Client: The target is an asparaginase from Bacillota, possibly just one domain: MKKILLLATGGTIASVEGNEGLVPGLSAEELLNYFSKSSRNLEIDCKILMNIDSTNMQPEHWKEIANAVFNHYDDYDGFVITHGTDTLAYTSSALSYMLQGLRKPVILTGSQVPISFKKTDAKKNVADALRFACEDVGGVFIVFDSRVIIGTRAVKM

The starting minibinder is: MSNKELLRGVAIHALQSEGPLSEEQKEEFIAIVSEAAERFGPLQAIKAVHWAYRVVSGAPELPFPEPPPEDDPEINRLIELLEDLFRRR

This is the structural model for those sequences.
Amino acid sequence: MKKILLLATGGTIASVEGNEGLVPGLSAEELLNYFSKSSRNLEIDCKILMNIDSTNMQPEHWKEIANAVFNHYDDYDGFVITHGTDTLAYTSSALSYMLQGLRKPVILTGSQVPISFKKTDAKKNVADALRFACEDVGGVFIVFDSRVIIGTRAVKM
Amino acid sequence: MSNKELLRGVAIHALQSEGPLSEEQKEEFIAIVSEAAERFGPLQAIKAVHWAYRVVSGAPELPFPEPPPEDDPEINRLIELLEDLFRRR
Repeated sequence: MKKILLLATGGTIASVEGNEGLVPGLSAEELLNYFSKSSRNLEIDCKILMNIDSTNMQPEHWKEIANAVFNHYDDYDGFVITHGTDTLAYTSSALSYMLQGLRKPVILTGSQVPISFKKTDAKKNVADALRFACEDVGGVFIVFDSRVIIGTRAVKM
Repeated sequence: MSNKELLRGVAIHALQSEGPLSEEQKEEFIAIVSEAAERFGPLQAIKAVHWAYRVVSGAPELPFPEPPPEDDPEINRLIELLEDLFRRR
């Protein structure tokens, strides 16, 4: 049985409706409840690492994410990071640089629609990310909308 | 390591995954990225690199929305410099 760490950093995926639009809202336990059925053959831990709009990502946030993967590396078989889409490609590039020599997958994903909405893309994106996090591959990848993208894709084609 | 050093490493690492850069190309690239980061911040610098590369390479669009670079004459100039550098590779 594979053990996966899900690290939440913010973005639309965990947002809930407030009086004036979407606000950050879901706890780690609430996020895990959305994936309990698709994870019957997986052990998933969830940690809210930060909760920021991805347009506010800065190098210190990249360092925090990389350190979380590094500090938990030996305890898990793979990693999934939920992240806002606006700067997802840039965070994936930064992690690819900072986490060289990986023997386990580090998968970034997100959604355009909150996971609590009926017609969300979040459930499929995270399910796909969790499935790919079980593969015997090393590296940083983006999994989104049925695509797998190498983490340096921002400048690599 | 400093945020400036990190940004330089991220940008160079991503470009070198496409093939080696000459020392001259690295120096030119670093100068452009450093100017962008100093004036507009590290995210705008990385965004400029990303968009210039996609224009030159013809890379497919990402499967998720990504805001374009700010429509600013100074940012547009830096993107054009990066496009010229990538075309010379």

Consultant: All structures and effects of sequence changes discussed here are computed predictions, not measurements.

Client: What do the binder replacements A14M, I46L and E66V do?

Consultant: This mutant is predicted to bind more tightly and becomes the current lead. In helix 1, the longer M14 rests against target S93. In helix 3, L46 keeps target Y90 and adds W62, while V66, in the loop, gives up a hydrogen bond to Y90. Better nonpolar packing may outweigh that loss, though no replacement can be credited alone.

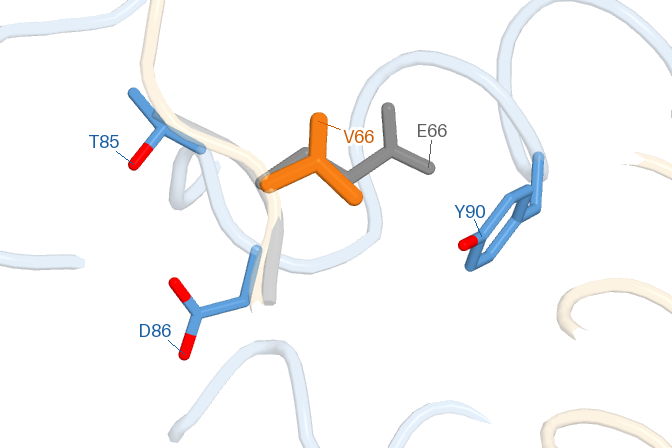
E66V near target T85, D86 and Y90, with the old side chain gray, the new one orange and target residues blue. Each close-up shows one of several predicted models, with close polar atoms joined by dashes; the discussion ignores those that don't recur across predictions.

Client: Next, V10F, H13Q and L43N?

Consultant: Predicted binding is much weaker, with no reliable pose. In the lead, V10 and H13 lie against target Y97, and L43 against target T55, M57 and T87. Phenylalanine may crowd its site, while asparagine offers less nonpolar surface than leucine.

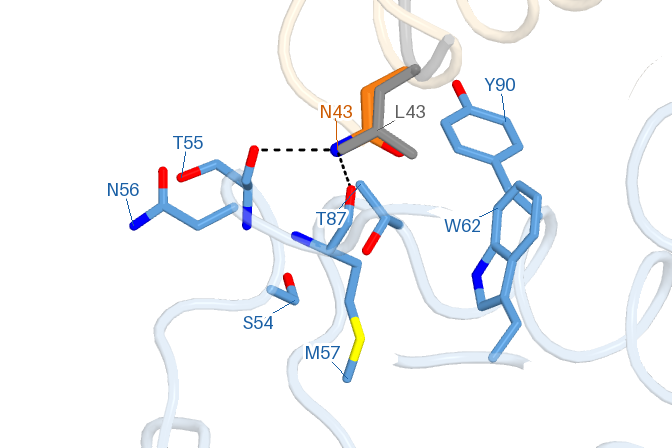
L43N with target T55, M57 and T87.

Client: And L43N with N3I and L62F?

Consultant: Predicted affinity is far lower, and the model cannot place the binder confidently. Isoleucine cannot make N3's side-chain hydrogen bonds to target E60 and K63, whereas L62 only grazes the target. The recurrence of L43N makes it a suspect, without isolating it.

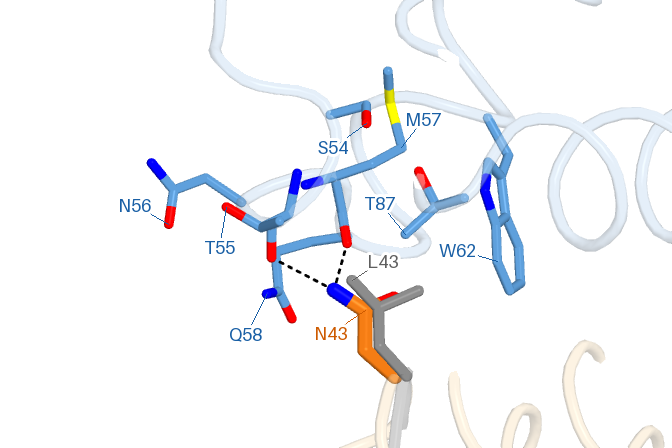
L43N among target T55, N56, M57 and T87.

Client: How about V10I, E18K and L62Q?

Consultant: The predicted effect is negative. I10 adds target W62, but binder L6 loses it and L43 loses target M57. Q62 stays peripheral. K18 drops E18's faint contact with target R153 and K156, plausibly through charge repulsion.

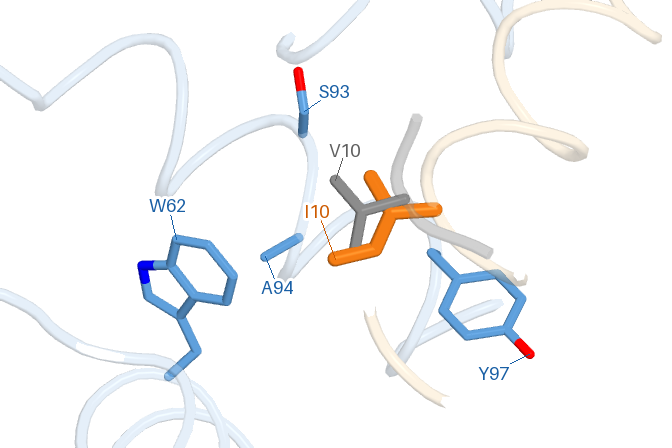
V10I beside target W62, S93, A94 and Y97.

Client: What about S2G, K47F and P65F?

Consultant: By the model, this mutant is far less likely to bind, and its pose is uncertain. S2 is marginal in the lead, but K47 leans on target Y90 and P65 on target Q112. Aromatic rings may fit poorly there, and removing proline could loosen the loop.

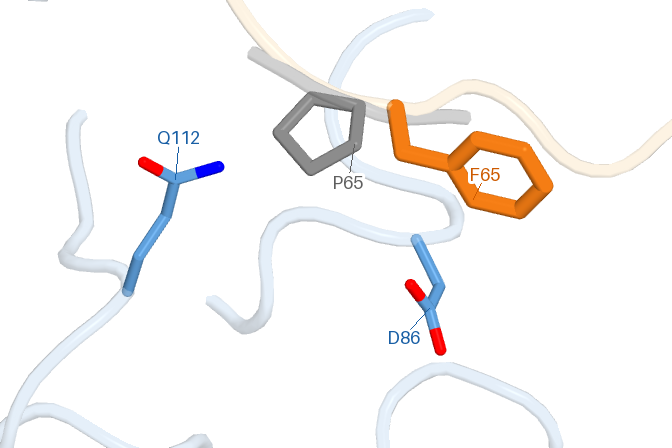
P65F near target D86 and Q112.

Client: Suppose helix 3 takes L43I, L46F and H50F?

Consultant: It is predicted to bind more weakly. I43 trades target T55, M57 and T87 for Q58, P59 and W62. F46 keeps leucine's partners, and F50 adds target A89 and V155 to Y90. All are nonpolar, so shape seems to matter as well as hydrophobicity.

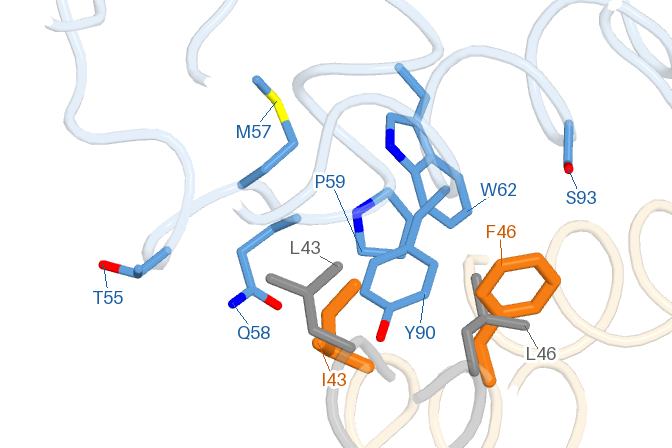
L43I and L46F with target M57, P59, W62 and Y90.

Client: What follows from L7F, K26I and P42Y?

Consultant: Predicted affinity is higher, making this the current lead. Y42 sits against target P59 as proline did, and positions 7 and 26 have no stable target contact before or after. Binder H50 gains a hydrogen bond to target Y90, so the benefit may be indirect.

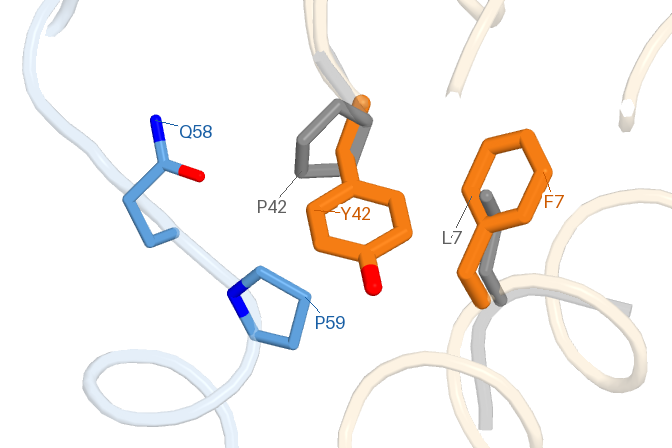
P42Y and L7F, with target Q58 and P59.

Client: And K4E with I75M?

Consultant: Predicted binding is stronger, so both join the current lead. Neither position, in helices 1 and 4, steadily touches the target, and binder Y53 loses target V155. The contacts do not explain the gain.

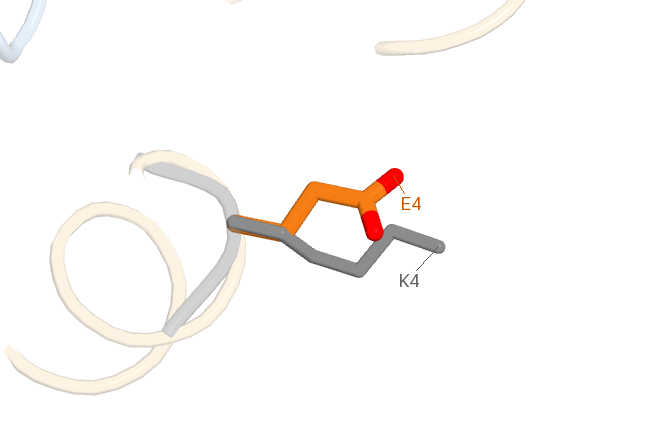
K4E, with no target residue near enough to draw.

Client: What happens with N3D, V10A and L62I?

Consultant: The predicted effect is strongly negative, and the binder shifts. D3 forms a salt bridge with target K63 but sits near the like-charged E60. Of V10's target partners W62, S93, A94 and Y97, the smaller alanine retains only A94, probably underfilling the site. I62 loses target A154, and binder H50 loses its hydrogen bond.

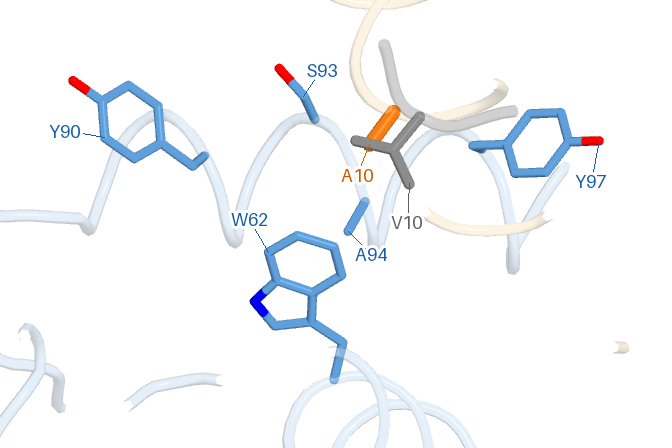
V10A with target W62, S93, A94 and Y97.

Client: How do N3H, E18A and L43R fare?

Consultant: The mutant is predicted to bind far more weakly, without a dependable pose. Alanine removes the salt bridge that E18 makes with target K156 in the lead, and histidine may not reproduce N3's hydrogen bonds. Arginine brings bulk and charge to leucine's site beside target M57.

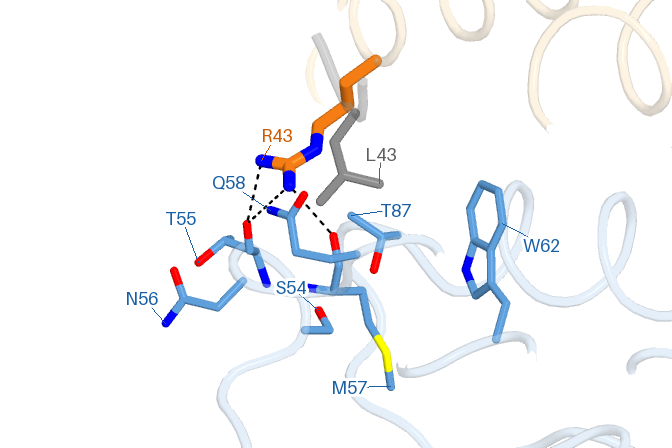
L43R among target T55, M57 and T87.

Client: Then L15Q and Y53S?

Consultant: Predicted affinity is much lower, and the binder docks differently. Y53 lies against target K156, whereas serine merely brushes target S93 and T152. Position 15 has no lasting target contact either way, so any harm from glutamine may come through the binder's fold.

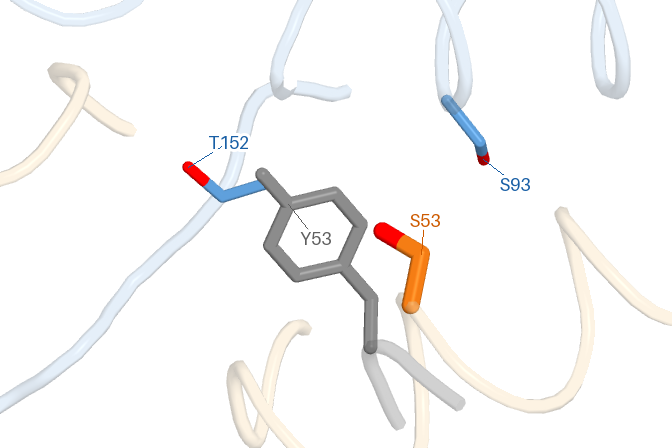
Y53S near target S93 and T152, with the old binder overlaid on the new pose.

Client: What of Q16V and E61Q?

Consultant: By the model, it is less likely to bind. V16 gains a glancing contact with target K156, and Q61 skims target R147 and M157. Losing glutamate's charge near R147 could matter, but such faint contacts explain little.

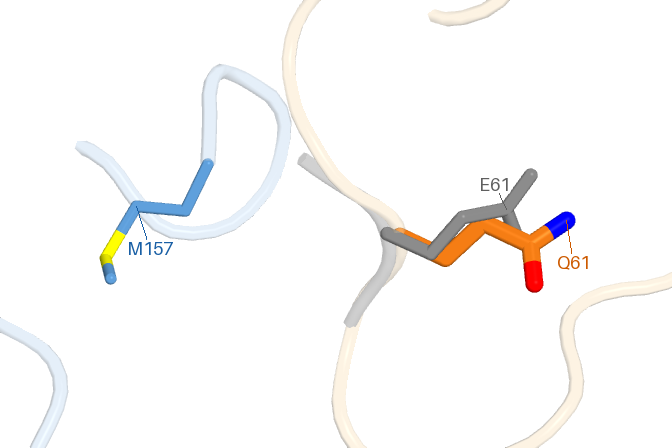
E61Q beside target M157.

Client: And G9A, Y53L and L62F?

Consultant: Predicted binding is about the same, and the current lead stays. A9 settles against target Y97 and F62 adds target A89, while L53 loses target K156. Elsewhere, contacts come and go, with binder V10 losing Y97 and M14 losing target S93. Gains and losses may cancel.

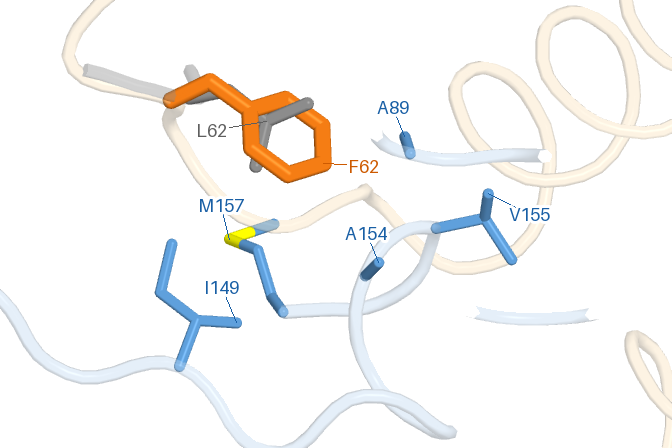
L62F with target A89, I149 and A154.

Client: How about M14N, Y42F and P63E?

Consultant: Predicted binding is far weaker, and no trustworthy pose emerges. In the lead, M14 meets target S93 and V155, and P63 meets target F144, R147 and I149. Polar replacements probably suit these partly hydrophobic patches poorly. Y42F, beside target P59, removes only a hydroxyl.

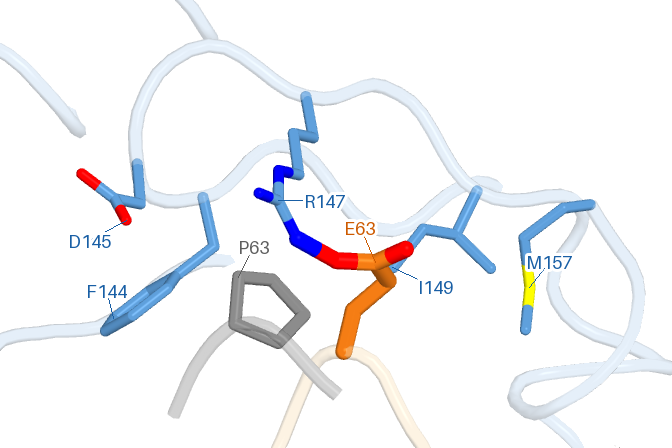
P63E near target F144, R147 and I149.

Client: What do M14D, L43S and P60I do?

Consultant: The predicted effect is heavily negative, with a shifted pose. D14 loses target S93 and V155, and S43 has no steady partner. I60 swaps target M157 for light contacts along I149 to R153. Small polar side chains at 14 and 43 plausibly strip away useful packing.

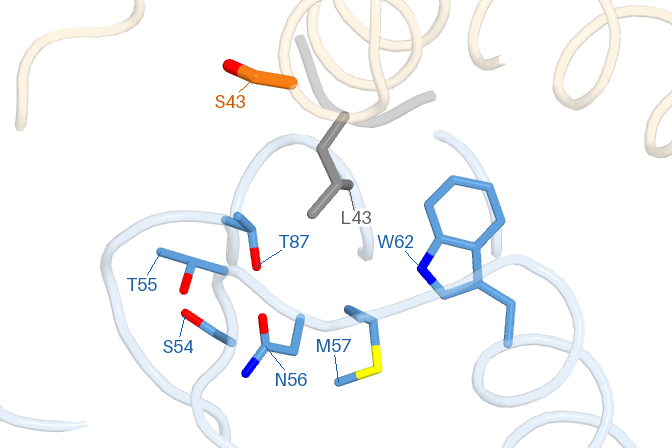
L43S with target T55, M57 and T87.

Client: And L6I, L15P and E61A?

Consultant: This mutant is much less likely to bind, by the model, and its placement is unresolved. L6 nestles among target P59, W62, K63, Y97 and M98, where isoleucine's branching may fit badly. Proline at 15 could disrupt helix 1, while E61 is only peripheral.

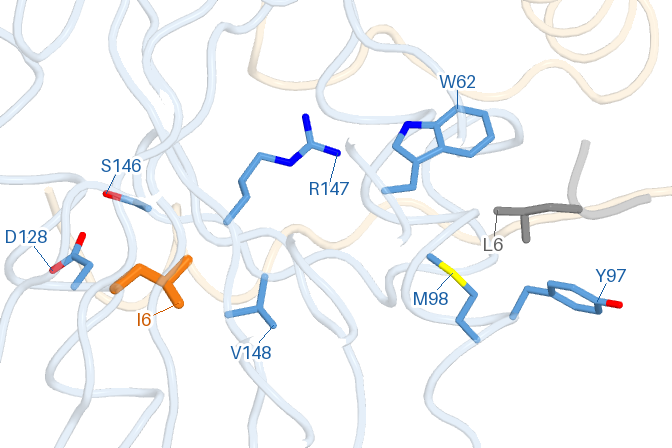
L6I near target W62, Y97 and M98, with the mutant overlaid on the earlier design's pose.

Client: Which design is best overall?

Consultant: The one carrying K4E, L7F, A14M, K26I, P42Y, I46L, E66V and I75M. It is predicted to bind far more tightly than the start, with a confidently modelled interface: MSNEELFRGVAIHMLQSEGPLSEEQIEEFIAIVSEAAERFGYLQALKAVHWAYRVVSGAPELPFPVPPPEDDPEMNRLIELLEDLFRRR

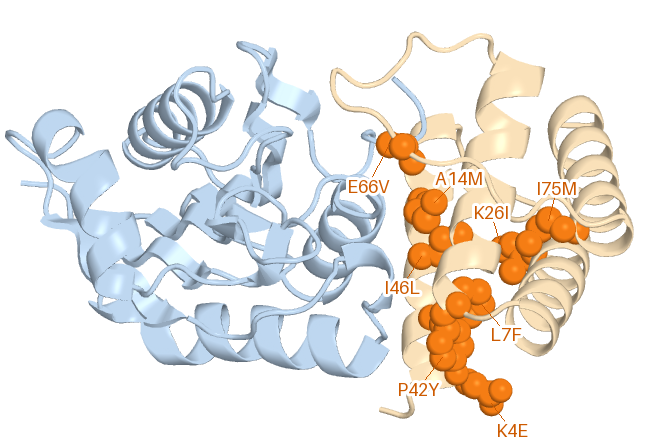
The final complex, with the target pale blue, the binder pale orange and side chains differing from the start as orange spheres.

Client: What does this target want from a binder?

Consultant: The predictions favor nonpolar side chains of the right shape: binder L6, V10 and L46 around target W62, Y90 and Y97, M14 against target S93 and V155, and L43 against target T55, M57 and T87. The loop's P63 and F64 cover the patch around target F144. Polar links come from binder N3 to target E60 and K63, H50 to Y90, and S17 and E18 to K156.

Replacements came in groups, so individual blame is uncertain. Still, the predictions argue against replacing L43 or N3, resizing V10, putting polar residues at 14 or 63, removing E18's negative charge, or placing proline within helix 1.